Student: Which surface of the target does the binder cover?

Tutor: The target is the flagellar protein FliT from Gallaecimonas, possibly just one domain of it. The binder, a nanobody, covers its N-terminal tail and the neighboring faces of two helices. All structures and binding effects here are a model's plausible guesses, not measurements.

Student: The target sequence is: MTPPLKVQIDALARTLLASAKAREWLALARHDQTTAKLLDSLKPVPAELTAALANLKRAHQEAMALAEAEKQRLSGQINHVRDNQEGLRAYRQMEEIA

The starting nanobody is: QVQLVESGGGLVQAGGSLRLSCTASGRTENIAVVAWFRQAPGKERDRVSAIILIDGFTWYHDSVKGRFTISRDNAKNTVYLQMNSLKPEDTAVYYCAAGEPVLWLSESDFDYWGQGTQVTVSS

Modelled complex:
């Protein structure tokens, strides 16, 4: 006998969220690929799994939102570093005039 | 690369207990699930139990639920299967398996396998 698909769908949902909350982005990407593989295997979707799949969708959306928020935070830090690069460019231009 | 080594198998009387160990070594940081499988003579290999390492969630085949307990010791990189109230039908080679995906629908979901340990339960 195999484990119920509901158990595995719920495990994926928990794992997606846990990985995102721990900022384990490579792990999140692997579990996203696993999610896609599972969903491809469920065509057609059994009616009894509709609630579990909705929960998985919500978890996936939340995990992606956490990843996007981290991307936005890092982009701000990268823009700050680029401003320092602009200073270096200006400094180099000043040396060329001299 | 991950290596898995099982231990703790042997011969035991019906009603007895055994504890199996599965110790992982190598690059274990990407392992998401560890499972025990068993293969009885003349039968297909079947799932016994699984544990999801990120949150400790456990799953048991109905035939072993209430008798077997899967657990882990993160400090030792070891997963255990405590087998109580053993029956002759539990006789099999037991395999530890580990996977990077959190699926365990089939054997192909597991990337790494131990070599197996024999458990024999006599009447």
């Amino acid at each position: 006998m195999t484990p119920p698909l509901k158990v595995q769908i719920d495990a994926l949902a928990r794992t997606l969220l846990a990985s995102a909350k721990a900022r384990e982005w490579l792990a999140l990407a692997r579990h996203d690929q696993t999610t896609a593989k599972l969903l491809d295997s469920l065509k057609p979707v059994p009616a009894e799994l509709t609630a579990a799949l909705a929960n998985l969708k919500r978890a996936h959306q939340e995990a992606m939102a956490l990843a996007e928020a981290e991307k936005q935070r890092l982009s701000g830090q990268i823009n700050h570093v680029r401003d320092n690069q602009e200073g270096l460019r200006a400094y180099r231009q000043m040396e060329e005039i001299a | 690369q991950v290596q898995l080594v099982e231990s703790g198998g042997g011969l035991v009387q019906a009603g007895g207990s055994l504890r199996l160990s599965c110790t992982a070594s190598g690059r274990t940081e990407n392992i998401a699930v560890v499972a025990w499988f068993r293969q009885a003579p003349g039968k297909e290999r079947d799932r016994v139990s699984a544990i999801i390492l990120i949150d400790g969630f456990t799953w048991y085949h109905d035939s072993v639920k209430g008798r077997f307990t899967i657990s882990r010791d993160n400090a030792k990189n070891t997963v255990y299967l405590q087998m109580n109230s053993l029956k002759p039908e539990d006789t099999a080679v037991y395999y530890c398996a580990a996977g990077e995906p959190v699926l365990w629908l089939s054997e192909s979901d597991f990337d790494y396998w131990g070599q197996g340990t024999q458990v024999t339960v006599s009447s």

Numbering runs sequentially along each chain. The first round makes Ala32Leu in the binder's CDR1 and Trp59Tyr in CDR2. Ala32 only grazes the target's His31, and Trp59 rests on its Pro3. What happens?

Tutor: Predicted binding is greatly reduced, with no reliable placement of the nanobody. Leucine may crowd the site, or tyrosine may cover Pro3 less well; the two cannot be separated.

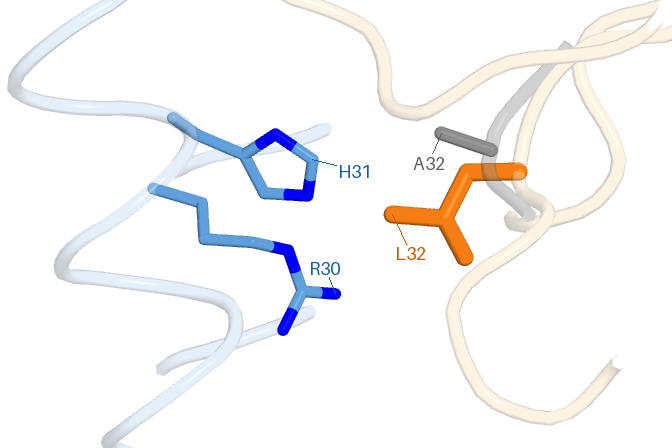
Ala32Leu overlaid on the earlier pose near Arg30 and His31, with the old side chain gray, the new one orange and target residues blue. The close-ups each come from a single predicted structure, whose polar contacts are dashed; only those that persist from model to model count as bonds in the text.

Student: What about Val102Pro with Leu105Ser, in CDR3? Val102 lies against the target's Leu12 and Thr15, and Leu105 against its Leu5 and Gln8.

Tutor: The pair is predicted to boost binding and becomes the current lead. Pro102 adds a contact with the target's Ala11, and Ser105 hydrogen-bonds to Gln8. The nanobody shifts, so its Glu100 forms a salt bridge with the target's Arg30 while its Asn30 lets go. Proline may stiffen the loop, though either mutation could be responsible.

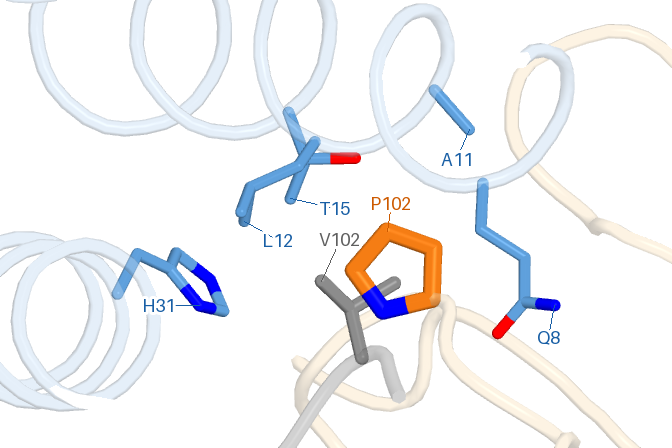
Val102Pro with the target's Ala11, Leu12 and Thr15.

Student: Ser105 now has that hydrogen bond to Gln8. How does Ser105Glu fare?

Tutor: It is strongly disfavored by the calculation, which finds no convincing pose. A long, charged side chain probably fits poorly beside Gln8 and the nonpolar Leu5.

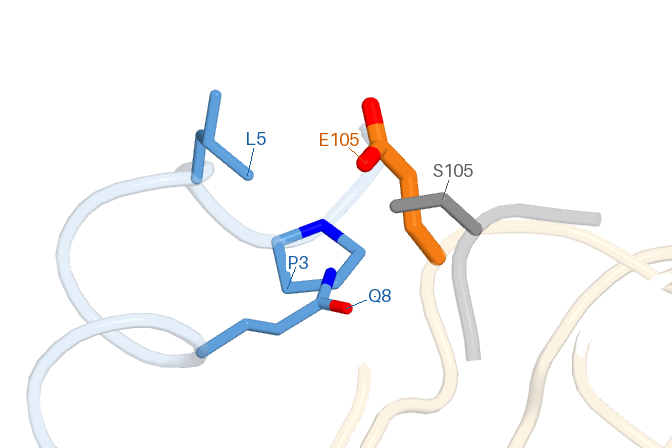
Ser105Glu near the target's Pro3, Leu5 and Gln8.

Student: And Leu103Arg? This CDR3 leucine touches the target's Gln8 and Thr34.

Tutor: Predicted binding is far weaker, and the pose becomes uncertain. Leucine spans the two helices, where a charge may be costly to bury, especially with the target's Lys37 nearby.

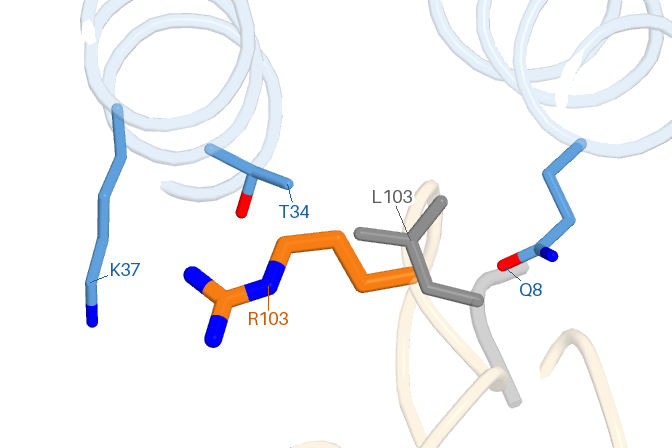
Leu103Arg overlaid on the earlier pose, with the target's Gln8, Thr34 and Lys37.

Student: In CDR2, Ile54 leans on the target's Arg14. What does Ile54His do?

Tutor: Predicted binding is essentially unchanged, so the current lead stays. Histidine reaches the target's Thr15 and Ala18 as well as Arg14, but the binder's Pro101 and Pro102 lose contacts, perhaps canceling the gain.

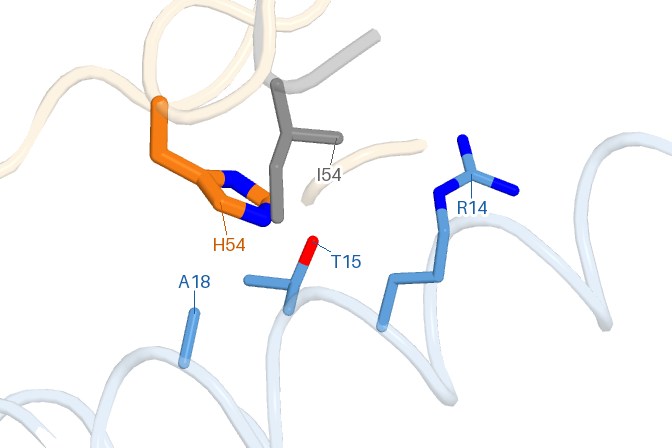
Ile54His beside the target's Arg14, Thr15 and Ala18.

Student: Next come Pro101Asp and Pro102Leu. Pro101 sits on the target's Arg30 and Thr34, and Pro102 on Ala11, Leu12 and Thr15.

Tutor: Together they are predicted to diminish binding sharply. Asp101 hardly reaches Arg30 or Thr34, Leu102 trades Ala11 for the target's His31, and the binder's Ile52, Ile54 and Leu103 all lose contacts. The bulkier leucine may unseat the loop, but neither mutation is isolated.

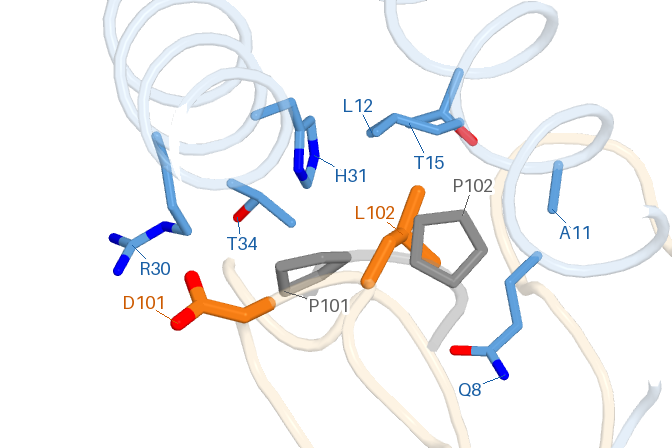
Pro101Asp and Pro102Leu among the target's Ala11, Leu12, Thr15, Arg30, His31 and Thr34.

Student: Suppose Pro101Asp comes with Phe57Lys instead. Pro101 still rests on Arg30 and Thr34, and Phe57, in CDR2, touches the target's Val7.

Tutor: Predicted binding is improved, making this the current lead. With Pro102 retained, Asp101 forms a salt bridge to Arg30 and hydrogen bonds to His31 and Thr34. Lys57 lands near the target's Arg14, a like charge, so the aspartate is the likelier contributor, although that is an inference.

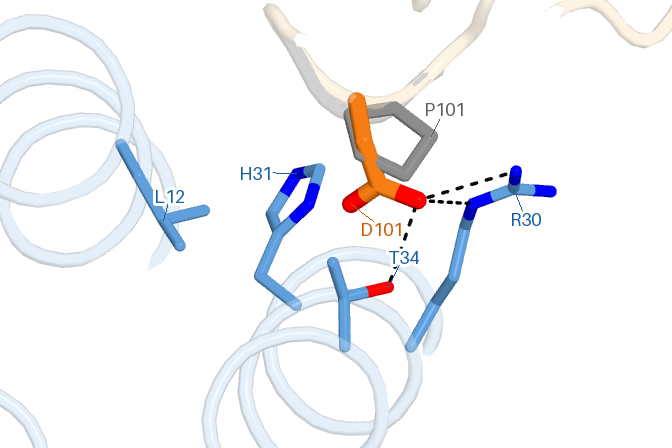
Pro101Asp with the target's Arg30, His31 and Thr34.

Student: The binder's Glu100 packs against Arg30 and pairs with its charge. What comes of Glu100Gln?

Tutor: That mutation is predicted to be harmful. Glutamine keeps the packing but loses the salt bridge. Since the two side chains have similar shapes, the charge probably matters.

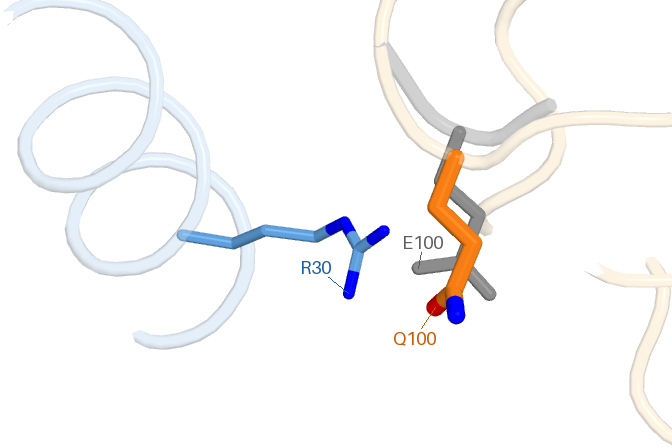
Glu100Gln beside the target's Arg30.

Student: How about Asp101Gly with Pro102Gly? Asp101 bonds to Arg30, His31 and Thr34, while Pro102 covers Ala11, Leu12 and Thr15.

Tutor: Predicted binding is weaker. Gly101 still hydrogen-bonds to His31 and Thr34 through its backbone, but the salt bridge is gone, and Gly102 merely brushes Leu12. Two glycines may also loosen the loop.

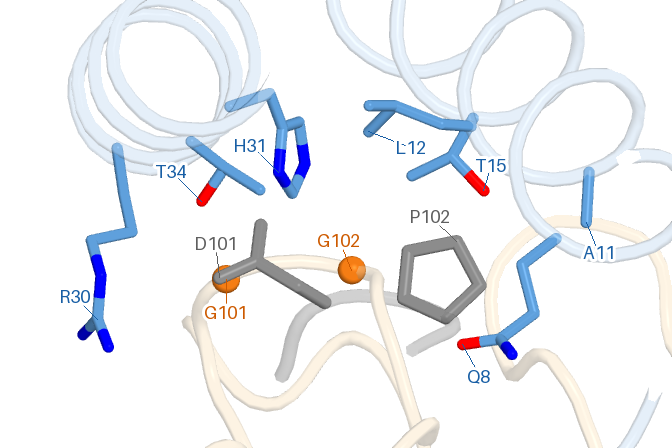
Asp101Gly and Pro102Gly facing the target's Ala11, Leu12, Thr15, Arg30, His31 and Thr34.

Student: Back at Ile54, which lies against Arg14, what is the effect of Ile54Phe?

Tutor: The calculation disfavors it. Phenylalanine touches Ala18 and leaves Arg14. Histidine kept Arg14 and was tolerated, so the trouble may be this larger ring's fit.

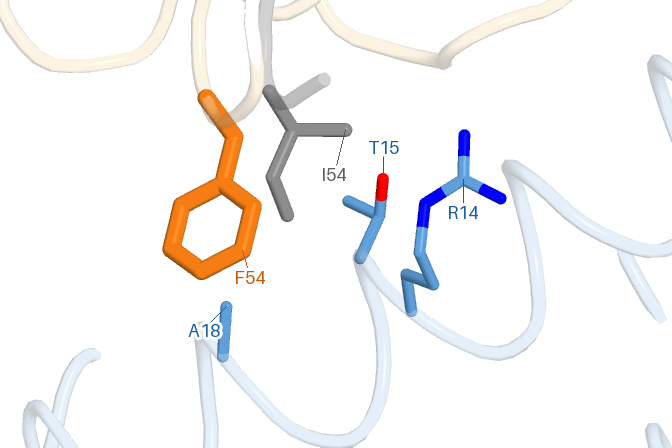
Ile54Phe near the target's Arg14, Thr15 and Ala18.

Student: Another round combines Ile52Leu in CDR2 with Ser105Tyr. Ile52 contacts the target's Ala11, and Ser105 holds Gln8 through side-chain and backbone hydrogen bonds.

Tutor: Predicted binding drops steeply, leaving no trustworthy pose. Tyrosine may be too large for serine's place, echoing glutamate, but leucine's different branching could also disturb the fit against Ala11.

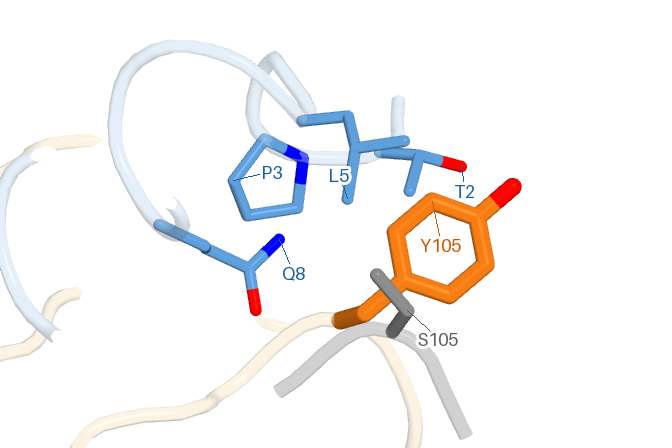
Ser105Tyr near the target's Pro3, Leu5 and Gln8.

Student: Trp104 in CDR3 lies on the target's Pro3, Val7 and Gln8, with a backbone hydrogen bond to Gln8. What about Trp104Tyr?

Tutor: It is predicted to be helpful, and it joins the current lead. Tyrosine keeps Pro3 and both interactions with Gln8. The binder's Lys57 takes over Val7 and no longer crowds Arg14, so the smaller ring may make room for it to escape that repulsion.

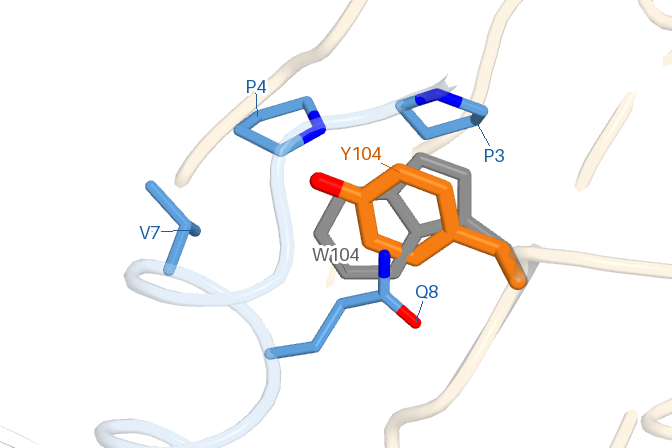
Trp104Tyr with the target's Pro3, Val7 and Gln8.

Student: Now Asp101Tyr with Pro102Leu, replacing the polar bonds to Arg30, His31 and Thr34 and the proline on Ala11, Leu12 and Thr15?

Tutor: Predicted binding is much weaker, and no dependable pose emerges. Tyrosine cannot make the salt bridge, and both side chains add bulk. Leu102 has appeared in two large setbacks, which makes it suspect, though never on its own.

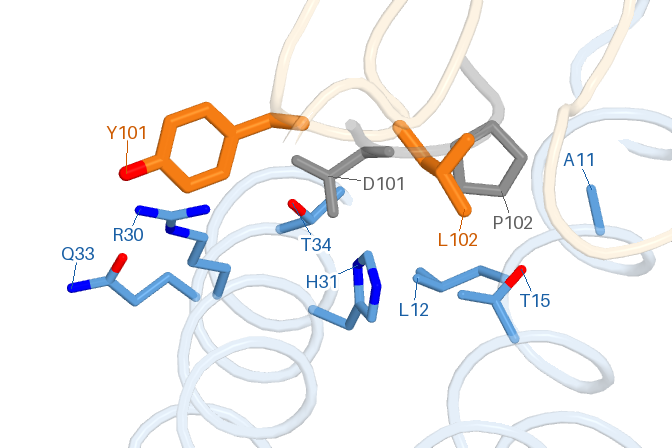
Asp101Tyr and Pro102Leu near the target's Ala11, Leu12, Thr15, Arg30, His31 and Thr34.

Student: What of Asp101Glu with Asp111Trp? Both CDR3 aspartates form salt bridges with Arg30, and Asp101 also bonds to His31 and Thr34.

Tutor: The combination is predicted to diminish binding. Glu101 preserves those bonds, but Trp111 scarcely meets Arg30, and the binder's Glu100 and Pro102 lose some packing. The missing salt bridge is a plausible cause, as is glutamate's extra length.

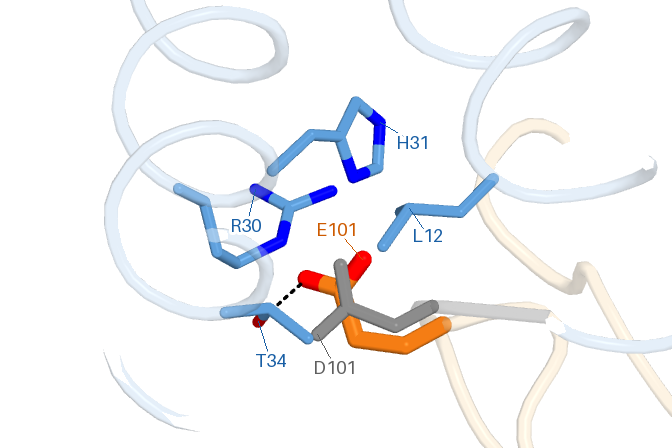
Asp101Glu with the target's Arg30, His31 and Thr34.

Student: And Asp55Asn with Ser105Glu? Asp55 in CDR2 forms a salt bridge with Arg14, and Ser105 hydrogen-bonds to Gln8.

Tutor: This is predicted to be very harmful, with no credible pose. Ser105Glu alone did as much earlier, so the round says little about Asp55, even though asparagine lacks its charge.

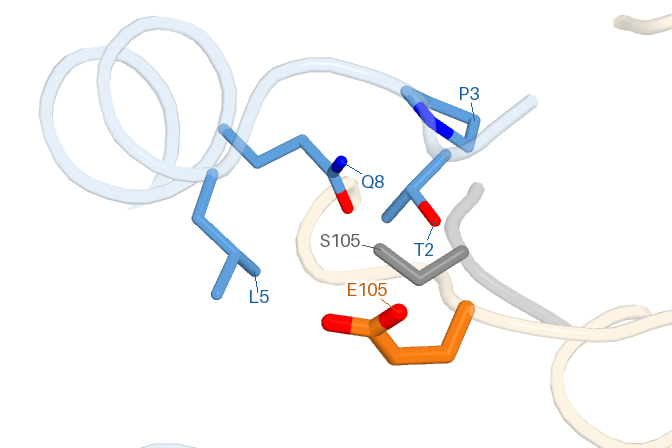
Ser105Glu overlaid on the earlier pose, near the target's Pro3, Leu5 and Gln8.

Student: With Ile54 still against Arg14, how does Ile54Met do?

Tutor: It is predicted to be harmless, but brings no clear gain and is not kept. Methionine holds Arg14 and adds Thr15, while Lys57 loses Val7. As with histidine, keeping Arg14 seems to suffice.

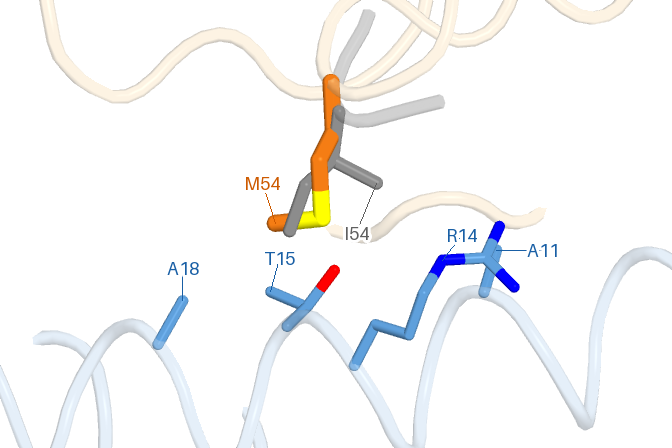
Ile54Met beside the target's Arg14 and Thr15.

Student: Which design comes out best overall?

Tutor: The one carrying Phe57Lys, Pro101Asp, Val102Pro, Trp104Tyr and Leu105Ser. Its predicted binding is far stronger than at the start, and its modelled interface is confident.

Its sequence is: QVQLVESGGGLVQAGGSLRLSCTASGRTENIAVVAWFRQAPGKERDRVSAIILIDGKTWYHDSVKGRFTISRDNAKNTVYLQMNSLKPEDTAVYYCAAGEDPLYSSESDFDYWGQGTQVTVSS

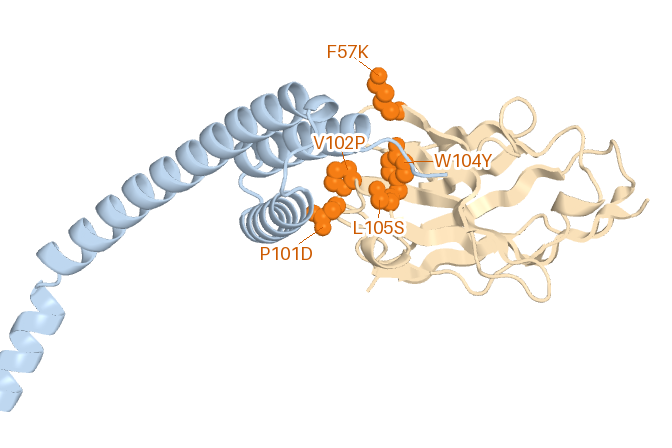
The whole final complex, with the target pale blue, the binder pale orange and side chains that differ from the start as orange spheres.

Student: So what does this target want from a binder?

Tutor: The predictions favor acidic side chains around the target's Arg30, supplied by the binder's Glu100, Asp101 and Asp111, with Asp101 also bonding to His31 and Thr34. Only Glu100's charge is tested alone. At the target's Arg14, the favored design has Asp55 for a salt bridge and Ile54 for packing, where histidine or methionine also serves.

Elsewhere the predictions favor a compact Pro102 on the target's Ala11, Leu12 and Thr15, a nonpolar Leu103 between the helices, Tyr104 over Pro3 and Gln8, and a small, polar Ser105 bonding to Gln8. They argue against arginine at binder position 103, glutamate at 105, glutamine at 100 and phenylalanine at 54. On the less certain evidence of paired mutations, they also discourage bulky residues or glycines at 101 and 102, and tyrosine at 105.